# Mutating a nanobody against a putative pterin-4-alpha-carbinolamine dehydratase

The target is a putative pterin-4-alpha-carbinolamine dehydratase from Limnohabitans.

Target sequence: MRAEKLNAAQIQEAVAKLDAWTLDTDTNTIEKTWTFDSFPTAMAFFAQAGALAERLDHHPEFLSTYTRMRVRLWTHDVNGLTHLDFELATAIDHLVATEFSQRVRSTEPPCA

Starting nanobody, numbered sequentially: QVQLQESGGGLVQAGGSLRLSCTTSGFTDIFYAISWFRQAPGEEREFVGEISRLIGLTRYADSVKGRFTISRDNAKNTFYLQMNSLKTEDTAVYYCARRRSNQDPDDYRDPGIPWGQGTQVTVSS

Structure prediction before any mutation:
């Protein structure tokens, strides 16, 4: 799949397949926040999620506050969402499920 | 070391159905799509469709939309091309290939992976 801007129907379908990612239609972004059980765990998550981003050559916005990590995705070149955003989101969800499942305290959607 | 193997071809009457399989091995990356191509005698290979491994996003050539469906079974490292409502013009050797998720959109396959033998589909009238 090529990095073409997805239409609204494609985005709705893709978001529905993710685990608790929030779509912001005003900014054409998706995001998710995790609270981990410790700061070292949050840093380990950041390093491994960053490695996934590097493998895909598609890099999210990370926001770290102590044990909280927010990941926010969009494709700047098209000012919107592409398959790359959803592939990385899916890979990150899988990373958490396989490597961090017992170390997550909560997931919090952003305040609307 | 990276390999793709096509199977499932055969002879079928027009209007019939076949399912092709593409079994993959040696892949170390998760960010890719499997694409299907076909080549009739004397013609160039043409893109048929693809599916992303990770998110299941598909796209199809106009000539097969509504008749062909691509699916995957990630646990078996196998991808399927379900061909329905077959026409005589669908007669070709069918190939599968890998396209990396971040490849140029004008490339339908990774050129570093050689074509396999393909699987022959023959649609009789």
């Amino acid at each position: 799949m090529r990095a073409e801007k997805l239409n609204a129907a494609q985005i709705q379908e893709a978001v529905a397949k993710l685990d608790a990612w929030t779509l912001d239609t005003d900014t054409n972004t998706i995001e998710k926040t995790w609270t981990f059980d410790s700061f070292p765990t949050a840093m380990a998550f950041f390093a491994q999620a960053g490695a996934l981003a590097e493998r895909l050559d598609h890099h999210p916005e990370f926001l770290s506050t102590y044990t909280r990590m927010r990941v926010r995705l969009w494709t700047h070149d098209v000012n919107g969402l592409t398959h790359l955003d959803f592939e990385l989101a899916t890979a990150i969800d899988h990373l958490v499920a396989t490597e961090f499942s017992q170390r997550v305290r909560s997931t919090e959607p952003p305040c609307a | 070391q990276v390999q793709l193997q096509e199977s499932g071809g055969g002879l079928v009457q027009a209007g019939g159905s076949l399912r092709l399989s593409c079994t993959t091995s040696g892949f170390t990356d998760i960010f890719y799509a499997i694409s299907w191509f076909r080549q009739a005698p004397g013609e160039e290979r043409e893109f048929v469709g693809e599916i992303s491994r990770l998110i299941g996003l598909t796209r199809y050539a106009d000539s097969v939309k509504g008749r062909f469906t691509i699916s995957r079974d990630n646990a078996k490292n196998t991808f399927y091309l379900q061909m329905n409502s077959l026409k005589t013009e669908d007669t070709a050797v069918y190939y599968c290939a890998r396209r990396r998720s971040n490849q140029d959109p004008d490339d339908y396959r990774d050129p570093g992976i050689p074509w396999g033998q393909g699987t022959q589909v023959t649609v009789s009238s």

All structures here are predicted, and the binding outcomes are computed from them rather than measured.

## 1. F31L

Q: Binder F31, in CDR1, rests against target R55, L56, E87 and A91. Is F31L predicted to be deleterious to binding?

A: Yes, severely, so the starting design remains the current lead. No reliable complex emerges. Leucine is also hydrophobic, but probably cannot cover this helical surface as the broad ring does.

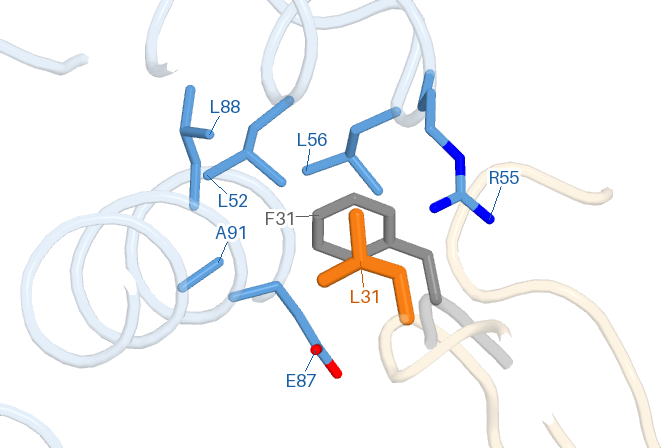
F31L near target R55, L56, E87 and A91, with the old side chain gray, the new one orange and target residues blue. Here and below, any dashes link polar atoms that lie close in one sampled model; a bond that most other predictions lack is treated as absent in the text.

## 2. E50L and S101Y

Q: Binder E50 (CDR2) has no consistent contact, while S101 (CDR3) hydrogen-bonds to target H83 and E87. Do E50L and S101Y tighten or loosen the modelled complex?

A: They loosen it greatly, leaving its geometry uncertain. Tyrosine may be too bulky for the serine's site, though either mutation could be responsible.

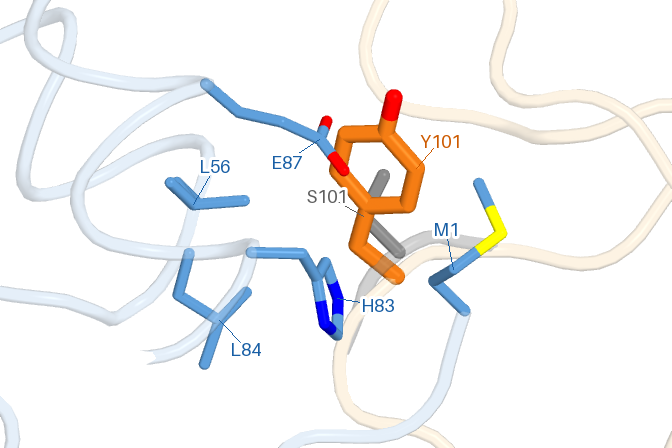
S101Y, overlaid on the earlier pose, near target H83 and E87.

## 3. L54F and N102V

Q: Binder L54 (CDR2) touches target E87, T90 and A91, and binder N102 (CDR3) hydrogen-bonds to target L56's backbone. Is the L54F, N102V candidate predicted to bind less well than the current lead?

A: Yes, far less well, with no dependable placement. Phenylalanine may crowd the helix, or valine's lack of a polar side chain may matter.

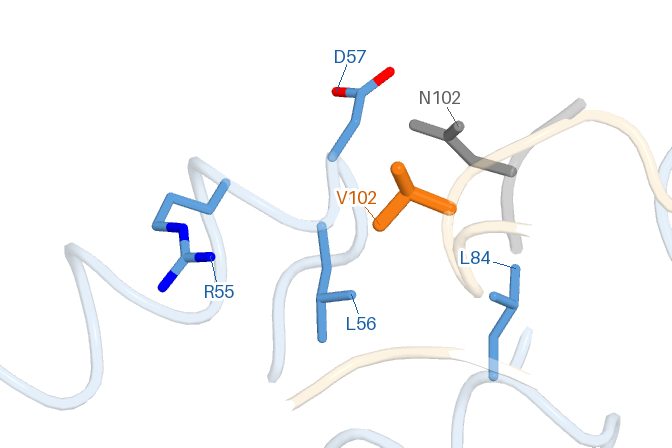
N102V near target L56, D57 and L84.

## 4. R99G

Q: Binder R99 (CDR3) lies against target M1. Is R99G expected to harm binding?

A: Yes, badly, and the nanobody cannot be placed reliably. Glycine may leave the base of CDR3 too flexible or poorly supported.

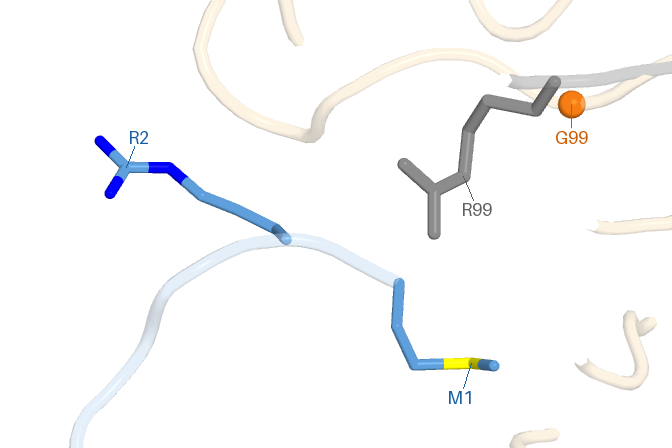
R99G, overlaid on the earlier pose, near target M1 and R2.

## 5. S52R and R53K

Q: In CDR2, binder S52 grazes target E87, and binder R53 makes no lasting contact. Do S52R and R53K tighten or loosen the modelled complex?

A: They tighten it, and this candidate becomes the current lead. Binder R52 packs against and hydrogen-bonds to target H83, and its positive charge pairs with target E87. Binder K53 has no steady partner, but the new contacts alone cannot establish which mutation helps.

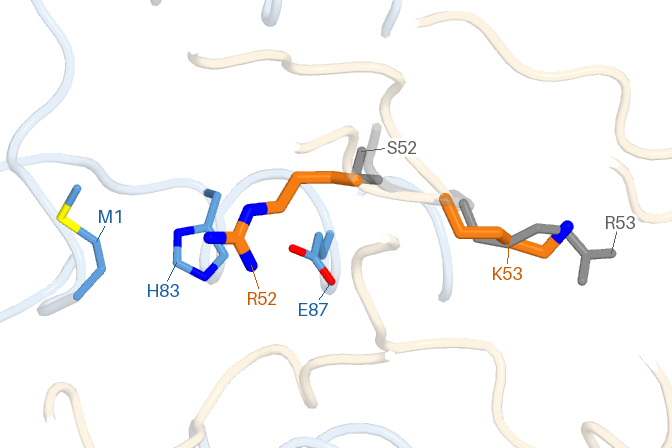
S52R and R53K with target M1, H83 and E87.

## 6. F31S and L54I

Q: Binder F31 covers target L52, R55, L56, E87 and A91, while binder L54 meets target E87, T90 and A91. Is the F31S, L54I candidate predicted to bind less well than the current lead?

A: Yes, much less well, without a trustworthy pose. Losing the ring could suffice, as with F31L, although isoleucine's different branching may contribute.

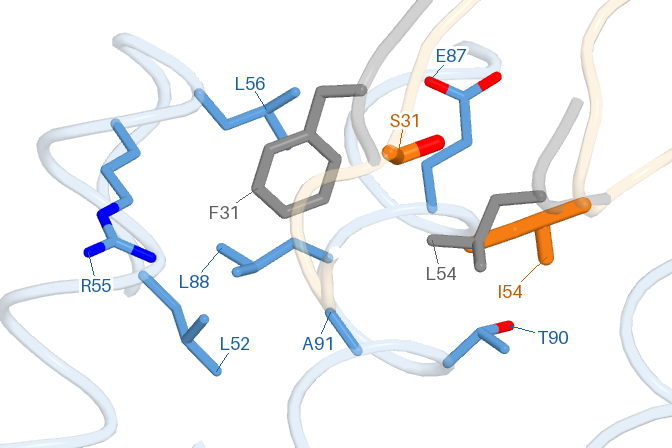
F31S and L54I near target L56, E87, T90 and A91.

## 7. F31Y and L54E

Q: The same binder residues share target E87 and A91. Are F31Y and L54E predicted to be deleterious?

A: Yes, strongly, and no clear binding mode appears. Tyrosine may bury its hydroxyl unfavorably, or glutamate may be repelled by target E87.

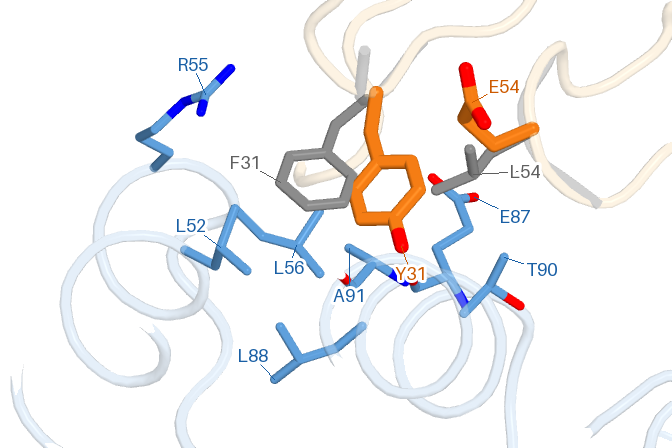
F31Y and L54E, overlaid on the earlier pose, near target L56, E87 and A91.

## 8. I30K

Q: Binder I30 (CDR1) only brushes target R55 and A91. Does I30K tighten or loosen the computed complex?

A: It loosens it sharply, leaving the pose unresolved. Lysine may repel the positively charged target R55 or disturb the loop that holds binder F31.

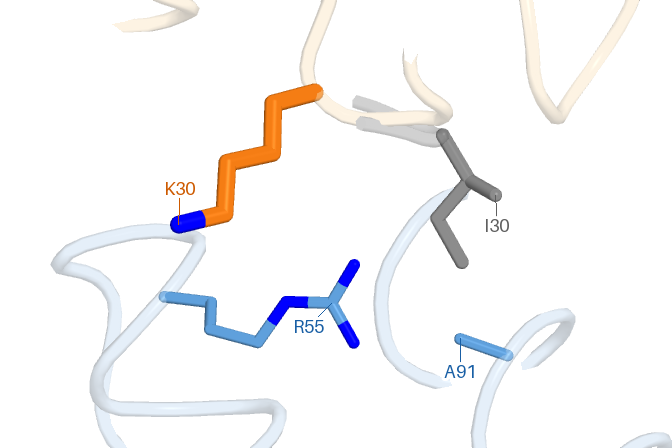
I30K, overlaid on the earlier pose, near target R55 and A91.

## 9. D29E and I55P

Q: Binder D29 (CDR1) forms a salt bridge with target R55, and binder I55 (CDR2) nestles against target H83, F86 and E87. Is the D29E, I55P candidate expected to bind less well than the current lead?

A: Yes, far less well, with no credible docking arrangement. Glutamate preserves the charge, so distortion of CDR2 by proline seems the likelier cause, though neither is tested alone.

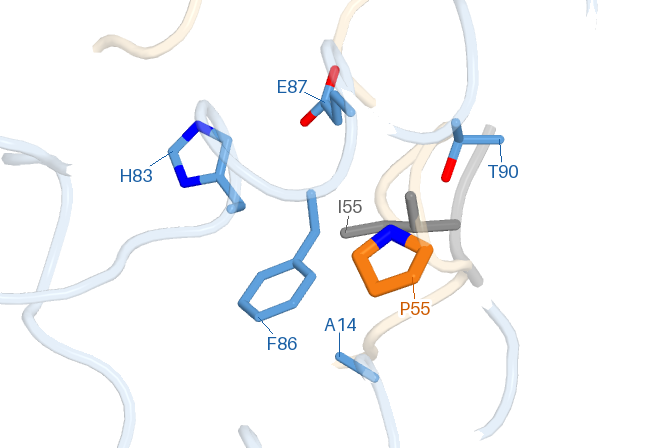
I55P, overlaid on the earlier pose, near target H83, F86 and E87.

## 10. L54R and N102Y

Q: Binder L54 sits on target E87, T90 and A91. In the current lead, N102 bonds to target D57's backbone and touches target L84. Are L54R and N102Y predicted to harm binding?

A: Yes, greatly, and the interface is too uncertain to interpret. Either larger side chain may overfill its site.

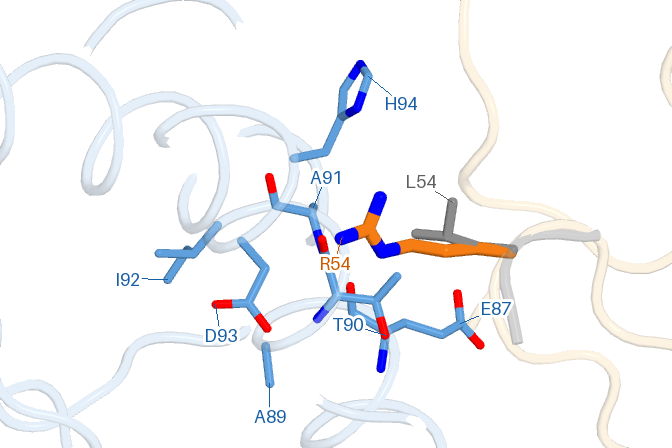
L54R, overlaid on the earlier pose, near target E87, T90 and A91.

## 11. R52Y and I55M

Q: Binder R52 engages target H83 and E87, and binder I55 touches both, plus target F86. Do R52Y and I55M tighten or loosen the modelled complex?

A: They loosen it. Both new residues keep those partners, but the salt bridge disappears and binder L54 loses target E87. A poorer fit of CDR2 along the helix is plausible, from either mutation.

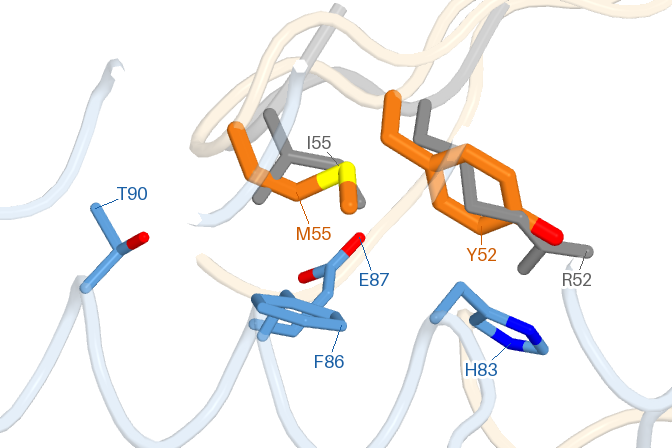
R52Y and I55M near target H83, F86 and E87.

## 12. R99M and Y108W

Q: In CDR3, binder R99 hydrogen-bonds to target M1's backbone, while binder Y108 has no regular contact. Is the R99M, Y108W candidate predicted to bind less well than the current lead?

A: No, it is predicted to bind better, and both mutations carry forward. Neither new residue holds a target contact, but binder D104 now packs and hydrogen-bonds with target M1, while binder P105 stops packing against target R2. The pair may reshape CDR3, with methionine supplying support that glycine cannot.

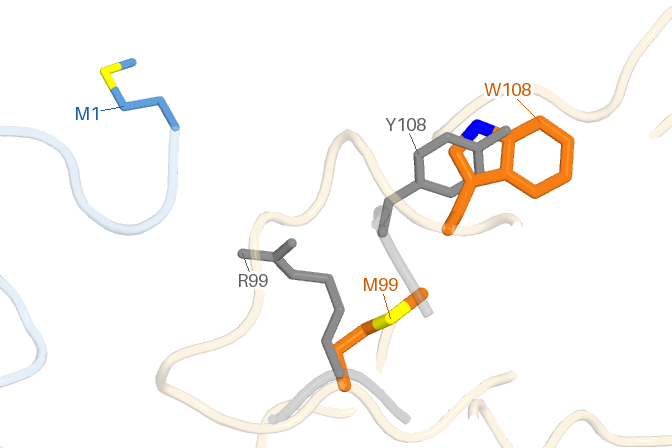
R99M and Y108W with target M1.

## 13. S101M

Q: Binder S101 hydrogen-bonds to target E87 and, through its backbone, to target H83. Is S101M predicted to be deleterious?

A: Yes, severely. Methionine touches target L56 and E87 but loses both bonds. Binder R52 also loses its salt bridge, binder N102 its bond to target L56, and binder F31 its contact with target L88. This site appears to need a small, polar side chain.

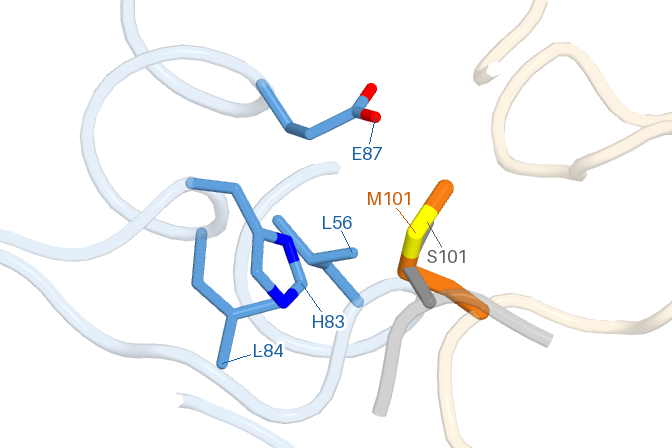
S101M near target L56, H83 and E87.

## 14. P105I

Q: Binder P105 (CDR3) skims target M1 and R2. Does P105I tighten or loosen the modelled complex?

A: Neither appreciably, so the current lead stays. Isoleucine finds no stable partner, and binder F31 loses target L88. Both original contacts seem to matter little here.

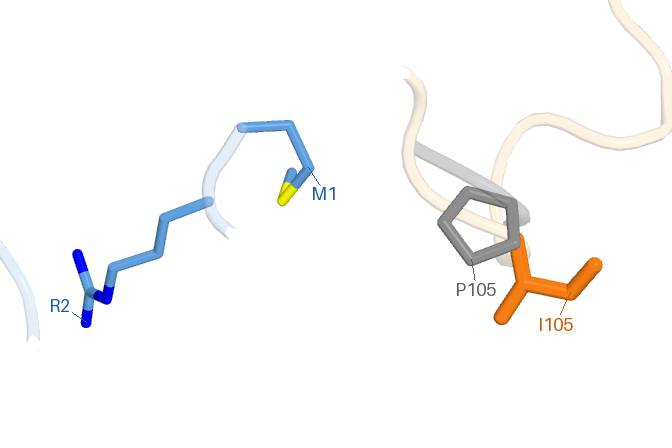
P105I with target M1 and R2.

## 15. R52T and Q103I

Q: Binder R52 bonds to target H83 and E87, while binder Q103 (CDR3) scarcely reaches target R2. Is the R52T, Q103I candidate expected to bind less well than the current lead?

A: Yes, less well. Binder T52 touches target M1, H83 and E87 without polar bonds, and binder I103 pairs backbones with target M1. Binder E50 and L57 gain contacts, but binder N102 and D104 lose hydrogen bonds. The polar losses may outweigh the gains, although neither mutation is isolated.

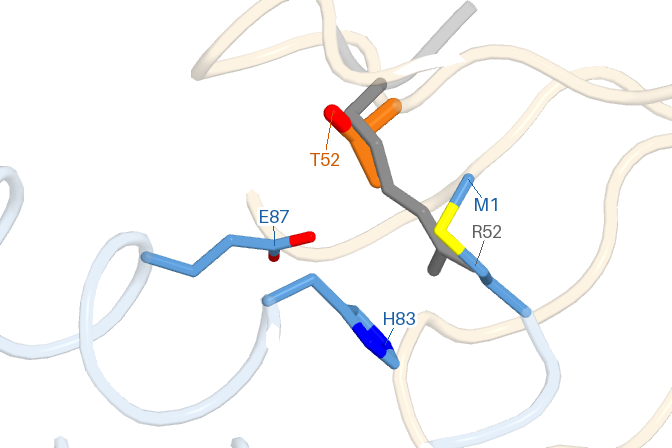
R52T near target M1, H83 and E87.

## 16. R52S

Q: Binder R52 still hydrogen-bonds to target H83 and forms a salt bridge with target E87. Is the reversion R52S predicted to be deleterious?

A: No, it is advantageous in the model and becomes the current lead. Serine hydrogen-bonds to target E87. Binder A33 and E50 reach target M1, with E50 also bonding to target R2's backbone, though binder F31, L54 and D104 give up contacts. A small, unbranched residue may make room for the target's N-terminus.

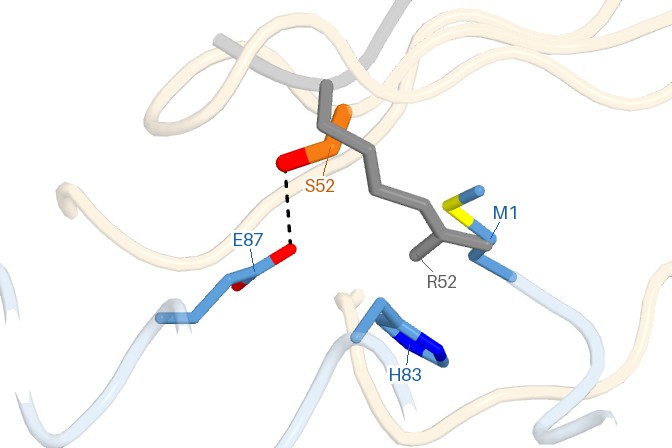
R52S near target M1, H83 and E87.

## What the target favors

Candidate 16 is the best overall. It differs from the start by R53K, R99M and Y108W and is predicted to bind far better, with a confidently modelled interface. None of these residues steadily touches the target, so their benefit is presumably indirect.

Final nanobody: QVQLQESGGGLVQAGGSLRLSCTTSGFTDIFYAISWFRQAPGEEREFVGEISKLIGLTRYADSVKGRFTISRDNAKNTFYLQMNSLKTEDTAVYYCARMRSNQDPDDWRDPGIPWGQGTQVTVSS

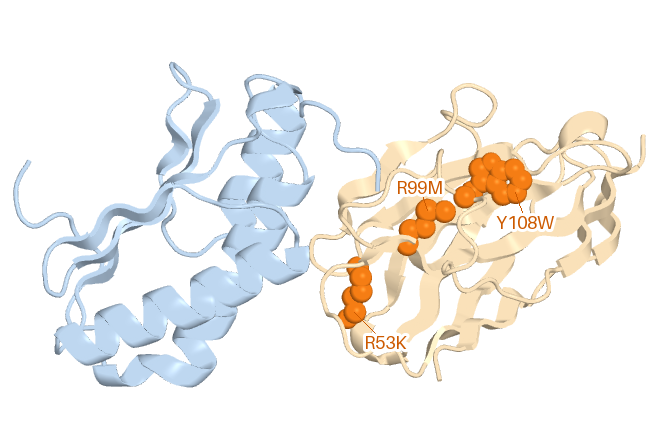
The final complex, with the target pale blue, the binder pale orange and side chains that differ from the start as orange spheres.

On the target's helices, the predictions favor the binder's aromatic F31 and aliphatic L54 and I55, with acidic D29 facing target R55. They favor small, polar binder S52 and S101 at target E87, and the amide of binder N102 at target L56's backbone. At the target's N-terminus, binder R100, S101 and Q103 pair backbones with target M1, acidic binder D104 and D106 meet target R2, and basic binder R59 meets target E4.

Single mutations argue against leucine at binder position 31, lysine at 30, glycine at 99 and methionine at 101. Paired mutations suggest, less firmly, avoiding charge or bulk at 54, proline at 55 and loss of the amide at 102.